Researcher: A tyrosine near the target's C-terminus stands out at this site, with several binder helices gathered around it. The target is a thioesterase domain-containing protein from Sphingomonadaceae, and the binder is a 63-residue minibinder.

Target: MQNVKARVADIPAGFHRLDRLDEVMGGFDPVYIRQEDGGYIALGFHIARQHCNPRGNCHGGTWATMADVVMGMNVGFVTGQSGPTVSMSIDFLGAATEGQWVEGRAEILRWTPNLAFAQCRFIADGETALRANAVFRRKFPPYRDYESLLARPAELAG

Starting binder: SMKELARAAAKEMDAFDAMFTVNRLKNRGSPASREAAEALIEAYAEEVGSQDMYDILMELLNN

Modelled complex:
Amino acid sequence: MQNVKARVADIPAGFHRLDRLDEVMGGFDPVYIRQEDGGYIALGFHIARQHCNPRGNCHGGTWATMADVVMGMNVGFVTGQSGPTVSMSIDFLGAATEGQWVEGRAEILRWTPNLAFAQCRFIADGETALRANAVFRRKFPPYRDYESLLARPAELAG
Amino acid sequence: SMKELARAAAKEMDAFDAMFTVNRLKNRGSPASREAAEALIEAYAEEVGSQDMYDILMELLNN
């Protein structure tokens, strides 16, 4: 039976689990986020067996997925519009292993109407395990169906 | 009703859709946008059965 005290100590304060992820991210559950200063969202996860090669080291593909997500979601939050990845460059700087808690953080360096330029780092035990930079299109329209329904006088007036 | 609209929207959203939508409603800053965000947060958290999603969405709305 798991110790509730140990589980609380494993997740830093303010991180919350994301539930109902898309199919790509669902393969990497559980994933956590925390709202931070400047409107940025940090991404966190425990390296578990599904993230690793057989030796217990976080797989390069896991890193690439997490880097893409932390940068892409922050393009959406900071600039108001998300979109597909155009390019991504990743430096795998250090091994991180099963059992470690990892935090990823992005910066949005600049954006135009059509493009956003981002970078990120993932930190495990105080060491940078990964850095990346990427270009995103700002293409996906906001999810507007719900918002546009709010502007209908008949539905708002009751 | 707004609750019915929020429930329909929540069924089509993943976690990032909900977060992006709440963040934009927060930034519009009107009383109607806030009511819509609160309705969406309740509907989404109920749909997925998640206190964590309720907590993060409310944190987004209130910051």
């Amino acid at each position: 039976m798991q110790n509730v005290k140990a589980r609380v100590a494993d997740i830093p304060a303010g991180f919350h689990r994301l539930d109902r992820l898309d199919e790509v991210m669902g393969g990497f559950d559980p994933v956590y986020i925390r709202q931070e200063d400047g409107g940025y969202i940090a991404l966190g996860f425990h390296i578990a067996r599904q993230h690793c090669n057989p030796r217990g080291n976080c797989h390069g593909g896991t890193w690439a997925t997490m880097a893409d997500v932390v940068m892409g979601m922050n393009v959406g939050f900071v600039t108001g519009q998300s979109g597909p990845t155009v390019s991504m460059s990743i430096d795998f700087l250090g091994a991180a292993t099963e059992g470690q808690w990892v935090e990823g953080r992005a910066e949005i360096l600049r954006w135009t109407p059509n493009l956003a330029f981002a970078q990120c780092r993932f930190i495990a035990d105080g060491e940078t395990a990964l850095r990346a930079n990427a270009v995103f299109r700002r293409k996906f329209p906001p999810y507007r169906d719900y918002e546009s329904l709010l502007a209908r006088p008949a539905e708002l007036a009751g | 009703s707004m609750k019915e609209l929020a429930r329909a929207a929540a069924k089509e959203m993943d976690a990032f859709d909900a977060m992006f939508t709440v963040n934009r409603l927060k930034n519009r800053g009107s009383p109607a946008s806030r009511e819509a965000a609160e309705a969406l947060i309740e509907a989404y958290a109920e749909e997925v059965g998640s206190q964590d999603m309720y907590d993060i969405l409310m944190e987004l709305l209130n910051n």

Modeller: That is target Y146. The binder also covers a hydrophobic patch around target F77 and a loop bearing R20. All structures here are computed, and each change in binding reflects how a prediction rates the interface, not a measurement.

Researcher: Binder L5 rests against target Y146, while A15 meets target L18 and hydrogen-bonds to R20, backbone to backbone. What happens to binding with L5->R/A15->Y?

Modeller: It probably deteriorates sharply. No reliable complex emerges. A charge replacing a hydrophobic contact or a ring crowding the target loop could each be responsible.

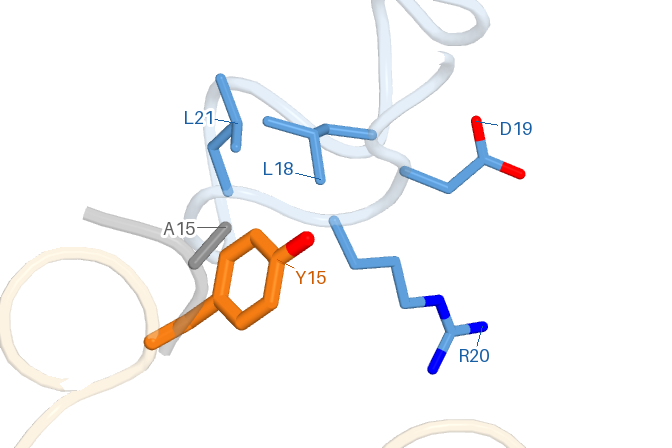
A15->Y beside target L18 and R20, with the old side chain gray, the new one orange and target residues blue. Only one of the repeated predictions is pictured each time, with dashes for its possible hydrogen bonds; some don't hold up in repeat predictions, and the text doesn't count them.

Researcher: Is A15->I, at that same L18 and R20 contact, likely to gain or lose affinity?

Modeller: Likely to lose it. Isoleucine still meets target L18, but the backbone bond to R20 disappears, as do R20's links to binder M13 and E47. The branched side chain seems to push the loop away.

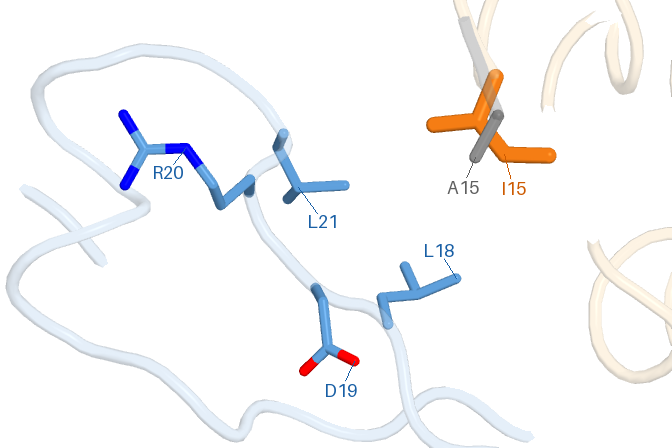
A15->I among target L18, D19, R20 and L21.

Researcher: Binder A10 grazes target R20, and M13 bonds to it through the backbone. Is binding gained or reduced with A10->V/M13->N?

Modeller: Greatly reduced, in the prediction, with no dependable placement. Either edit might distort the turn that faces R20.

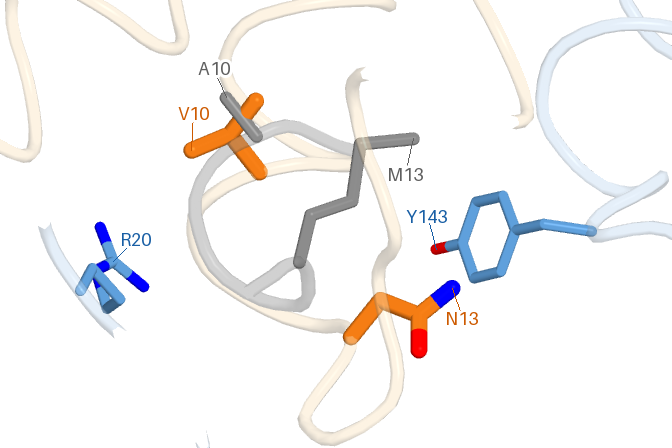
A10->V/M13->N overlaid on the earlier pose, with target R20 and Y143.

Researcher: Binder D14 lies near target D22, and Y44 hydrogen-bonds to the target's D19 backbone. How should D14->L/Y44->V rank against the working design, still our starting sequence?

Modeller: Far below it in predicted binding, and the docking is uncertain. Removing a like-charge pair should help, so losing the large ring at 44 is a suspect, though neither edit is isolated.

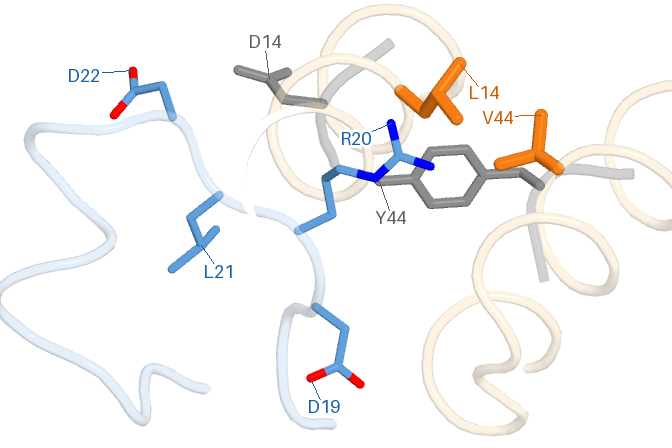
D14->L/Y44->V overlaid on the earlier pose, with target D19, R20 and D22.

Researcher: Binder N23 touches target F77, and E59 hydrogen-bonds to target H16. Tell me whether N23->H/E59->Q leaves binding better or worse.

Modeller: Better, as modelled, so both edits enter the working design. H23 lies against target F77 and adds a hydrogen bond to its backbone, while Q59 only skims H16 and Q35. A ring that also donates a hydrogen bond plausibly suits F77, but the pair shares the credit.

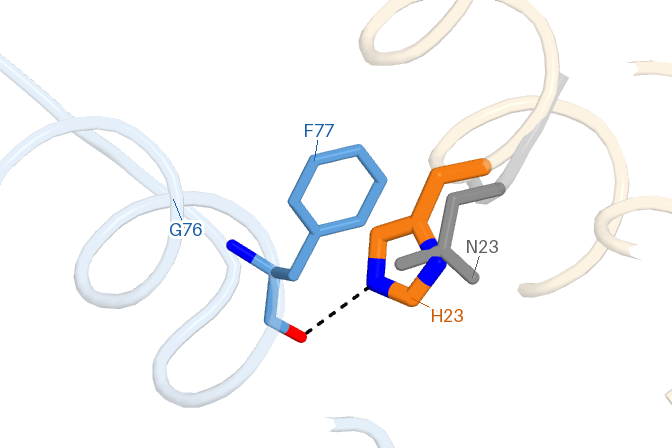
N23->H beside target G76 and F77.

Researcher: Binder K11 brushes target R20, and E12 brushes R144 and Y146. What happens with K11->W/E12->F?

Modeller: Binding probably deteriorates badly, and no convincing complex forms. Two bulky aromatics may fit this charged rim poorly, or the lost charges may matter.

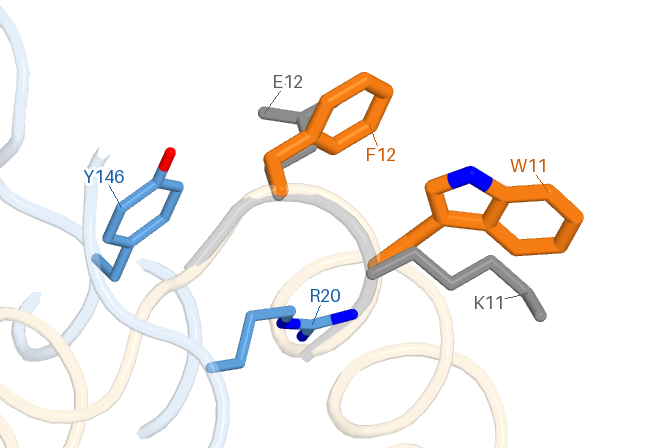
K11->W/E12->F overlaid on the earlier pose, with target R20 and Y146.

Researcher: Binder D14 now touches target L21 and remains near D22. Is D14->Y likely to gain or lose affinity?

Modeller: Likely to gain, and it joins the working design. Tyrosine spreads across target R20, L21 and D22 and hydrogen-bonds to E23. Relief of the repulsion between neighbouring acids is a probable reason, with the added contacts perhaps contributing.

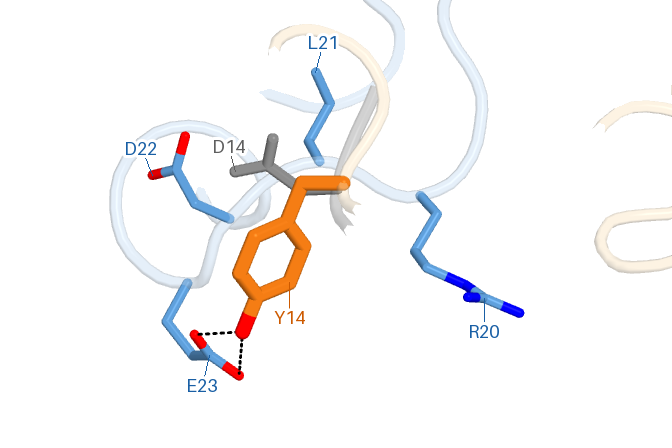
D14->Y beside target R20, L21, D22 and E23.

Researcher: Binder D17 has only glancing contact with target Y143 and R144, and Y44 still bonds to the D19 backbone. Is binding gained or reduced with D17->E/Y44->F?

Modeller: Heavily reduced, by prediction, with no trustworthy pose. One edit lengthens an acid and the other removes a hydroxyl; this variant cannot separate them.

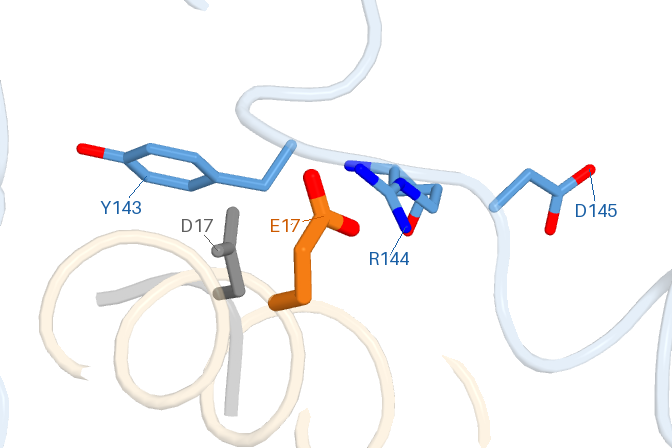
D17->E overlaid on the earlier pose, with target Y143, R144 and D145.

Researcher: Binder Y14 spans target R20 to E23. How should Y14->T rank?

Modeller: About level in predicted binding, and tyrosine stays. Threonine keeps the target L21 and D22 contacts without R20 or the E23 bond. That suggests the earlier gain owes more to removing the negative charge than to adding the ring.

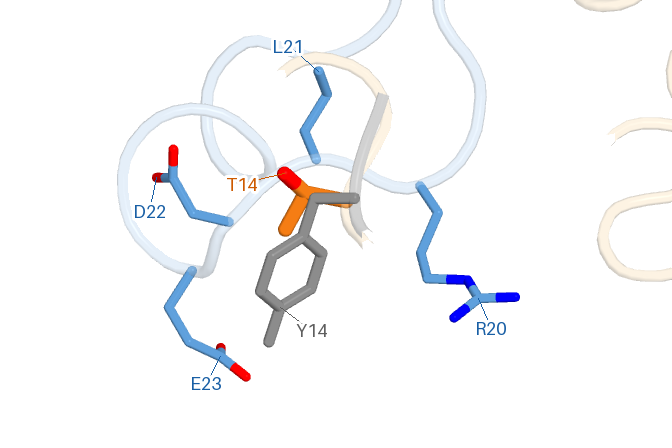
Y14->T beside target R20, L21, D22 and E23.

Researcher: Does Y44->F alone, at the bond to target D19, leave binding better or worse?

Modeller: Neither; predicted binding looks about equal, and Y44 remains. Phenylalanine loses the bond but leans against target R20, and hydrogen bonds to target Y146 and G80 appear elsewhere. The hydroxyl seems dispensable.

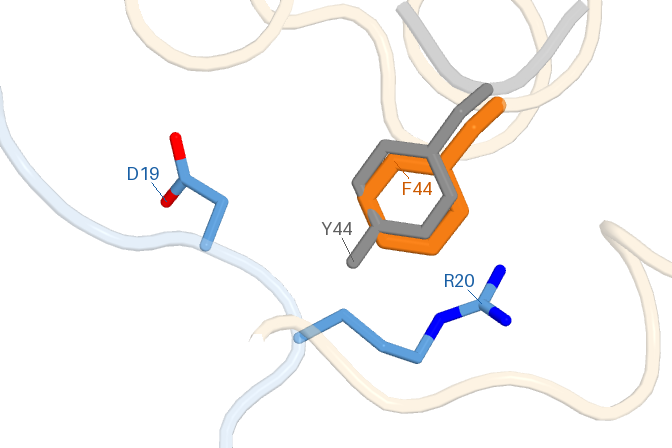
Y44->F beside target D19 and R20.

Researcher: What happens with D17->E alone, at its faint contact with target Y143 and R144?

Modeller: Binding probably deteriorates severely, with no credible docking. This edit suffices to account for the earlier pair's loss. The sparse contacts do not explain why, though aspartate near a helix's start may stabilize the local backbone.

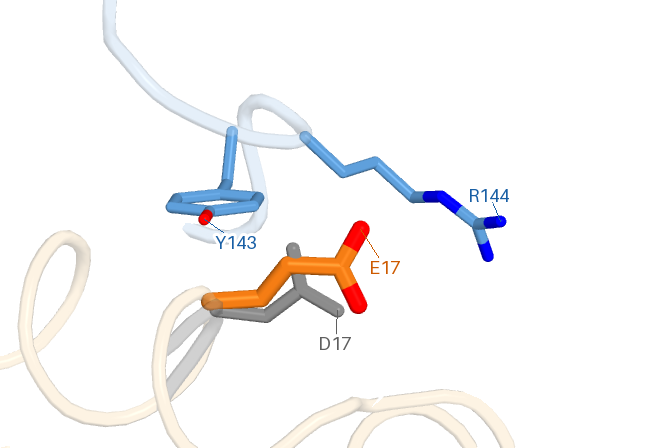
D17->E overlaid on the earlier pose, with target Y143 and R144.

Researcher: Binder A15 holds target L18 and R20, while D52 touches H16 and R17 and bonds to the R17 backbone. Is A15->I/D52->E likely to gain or lose affinity?

Modeller: Likely to lose a great deal. The binder shifts, neither new residue keeps a stable contact, and binder R24 loses its salt bridge to target E147. Isoleucine is already unfavorable alone, so the part E52 plays is unclear.

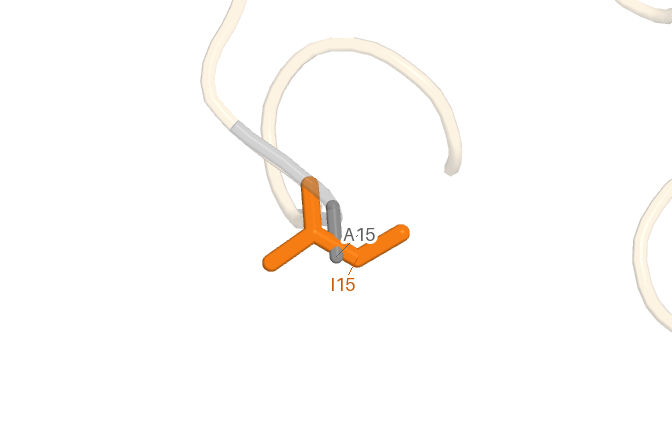
A15->I, with the old binder overlaid on the new pose and no target residue near enough to draw.

Researcher: Binder A9 only just reaches target Y146 and L149, and E47 forms a salt bridge with target R20. Is binding gained or reduced with A9->L/E47->D?

Modeller: Gained, in the prediction, and both edits are carried forward. L9 nestles against target Y146, L149 and L150, while D47 preserves the bridge. Binder E12 also gains a hydrogen bond to Y146. Leucine filling a hydrophobic gap is the likelier cause, although it is not tried alone.

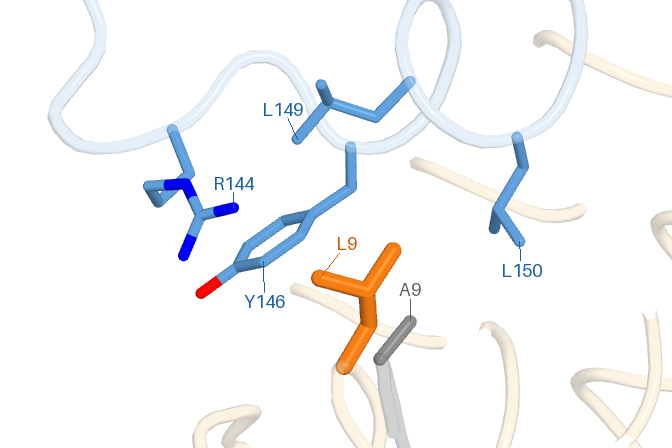
A9->L beside target R144, Y146, L149 and L150.

Researcher: Binder L40 contacts target L150, and A15 remains against L18 and R20. How should A15->L/L40->I rank?

Modeller: Far below the working design in predicted binding. Both positions keep their contacts, including the backbone bond, but binder Y14 loses target R20, F16 loses L18, and E12 loses its Y146 bond. Bulk at 15 may displace its neighbours, though I40 could contribute.

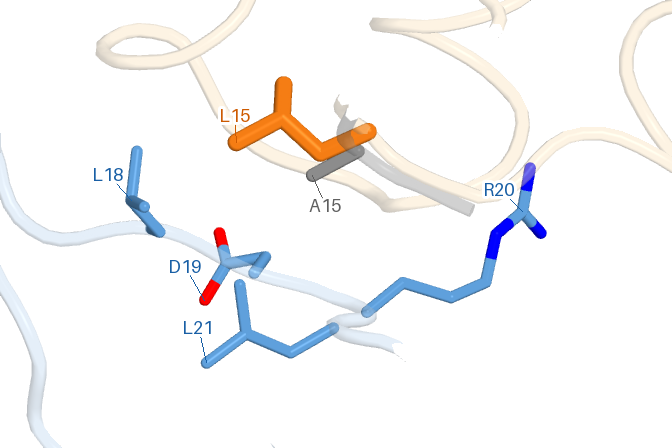
A15->L among target L18, D19, R20 and L21.

Researcher: Binder K11 still just brushes target R20. Tell me whether K11->E leaves binding better or worse.

Modeller: Much worse, as computed. Glutamate hardly reaches R20 either, yet the binder moves, parting its L5 from target L150 and its L9 from Y146. The local contact does not explain this; the target's nearby acids D19, D22 and E23 may disfavor extra negative charge.

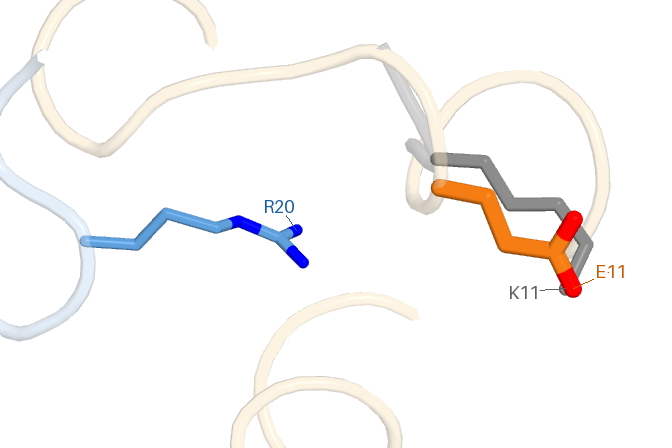
K11->E beside target R20.

Researcher: Binder L25 lies against target E147 and L150. What happens with L25->V?

Modeller: Binding probably deteriorates. Valine retains target E147 but loses L150, and binder R28 leaves target A151. The shorter side chain apparently cannot fill the space.

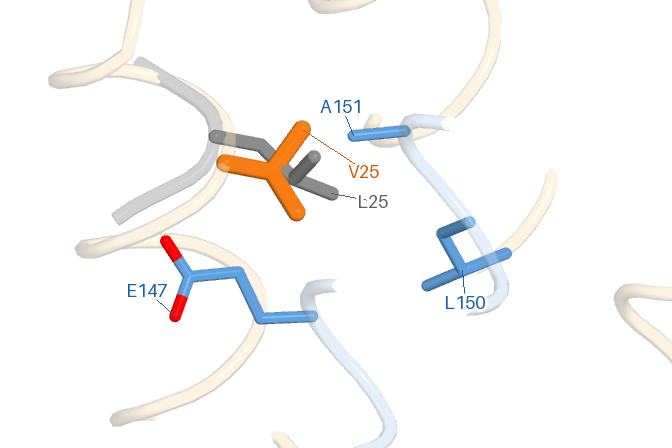
L25->V beside target E147, L150 and A151.

Researcher: Is L25->K, at that same E147 and L150 contact, likely to gain or lose affinity?

Modeller: Likely to lose heavily, with no reliable complex. Lysine could in principle pair with target E147, but burying a charge beside L150 probably costs more. Together with valine, it suggests a need for both reach and hydrophobicity.

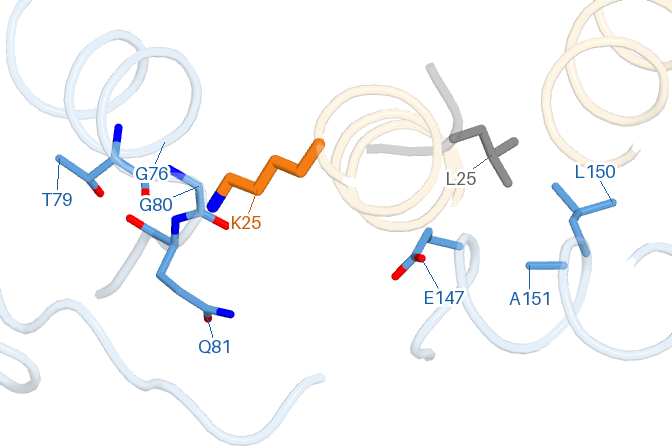
L25->K overlaid on the earlier pose, with target E147, L150 and A151.

Researcher: Binder R24 forms a salt bridge with target E147 and bonds to the G80 backbone, next to L25's contact with E147 and L150. Is binding gained or reduced with R24->M/L25->K?

Modeller: Sharply reduced, by prediction, and the placement is again uncertain. Moving the positive charge along by one position offers no rescue. Since K25 does similar harm alone, methionine's own effect is unknown.

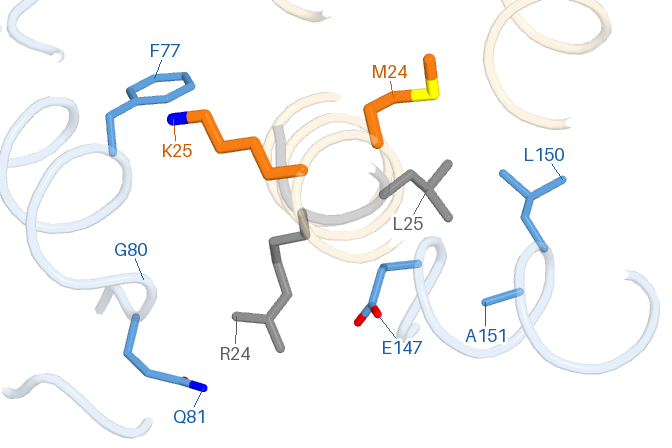
R24->M/L25->K overlaid on the earlier pose, with target G80, E147 and L150.

Researcher: Which design comes out best overall?

Modeller: The one carrying A9->L/D14->Y/N23->H/E47->D/E59->Q. Its predicted binding is far better than the starting binder's, and its interface is modelled with confidence.

Final binder: SMKELARALAKEMYAFDAMFTVHRLKNRGSPASREAAEALIEAYAEDVGSQDMYDILMQLLNN

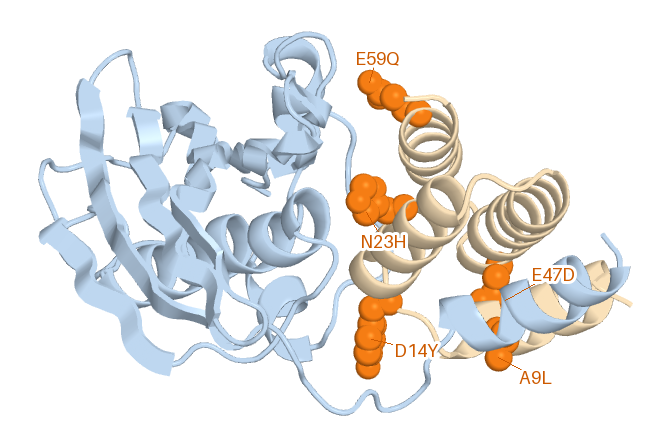
The final complex, with the target pale blue, the binder pale orange and side chains that differ from the start as orange spheres.

Researcher: What does this target want from a binder?

Modeller: The predictions favor hydrophobic cover for the target's Y146, L149 and L150, supplied by binder leucines at 5, 9, 25 and 40. Around them, binder E12 pairs with target R144, and R24 and R28 with E147. In the central patch, binder F16 meets target L18, V69 and M73, while M19 and H23 meet F77. The benefits of L9 and H23 are inferred from paired edits.

Along the target's R20 loop, they favor a small alanine at binder 15 for close backbone pairing, an uncharged tyrosine or threonine at 14, an aromatic ring at 44 and an acid at 47. They disfavor bulk at 15, a shorter or charged residue at 25, and glutamate at 11 or 17, two positions that prove sensitive despite making little contact with the target.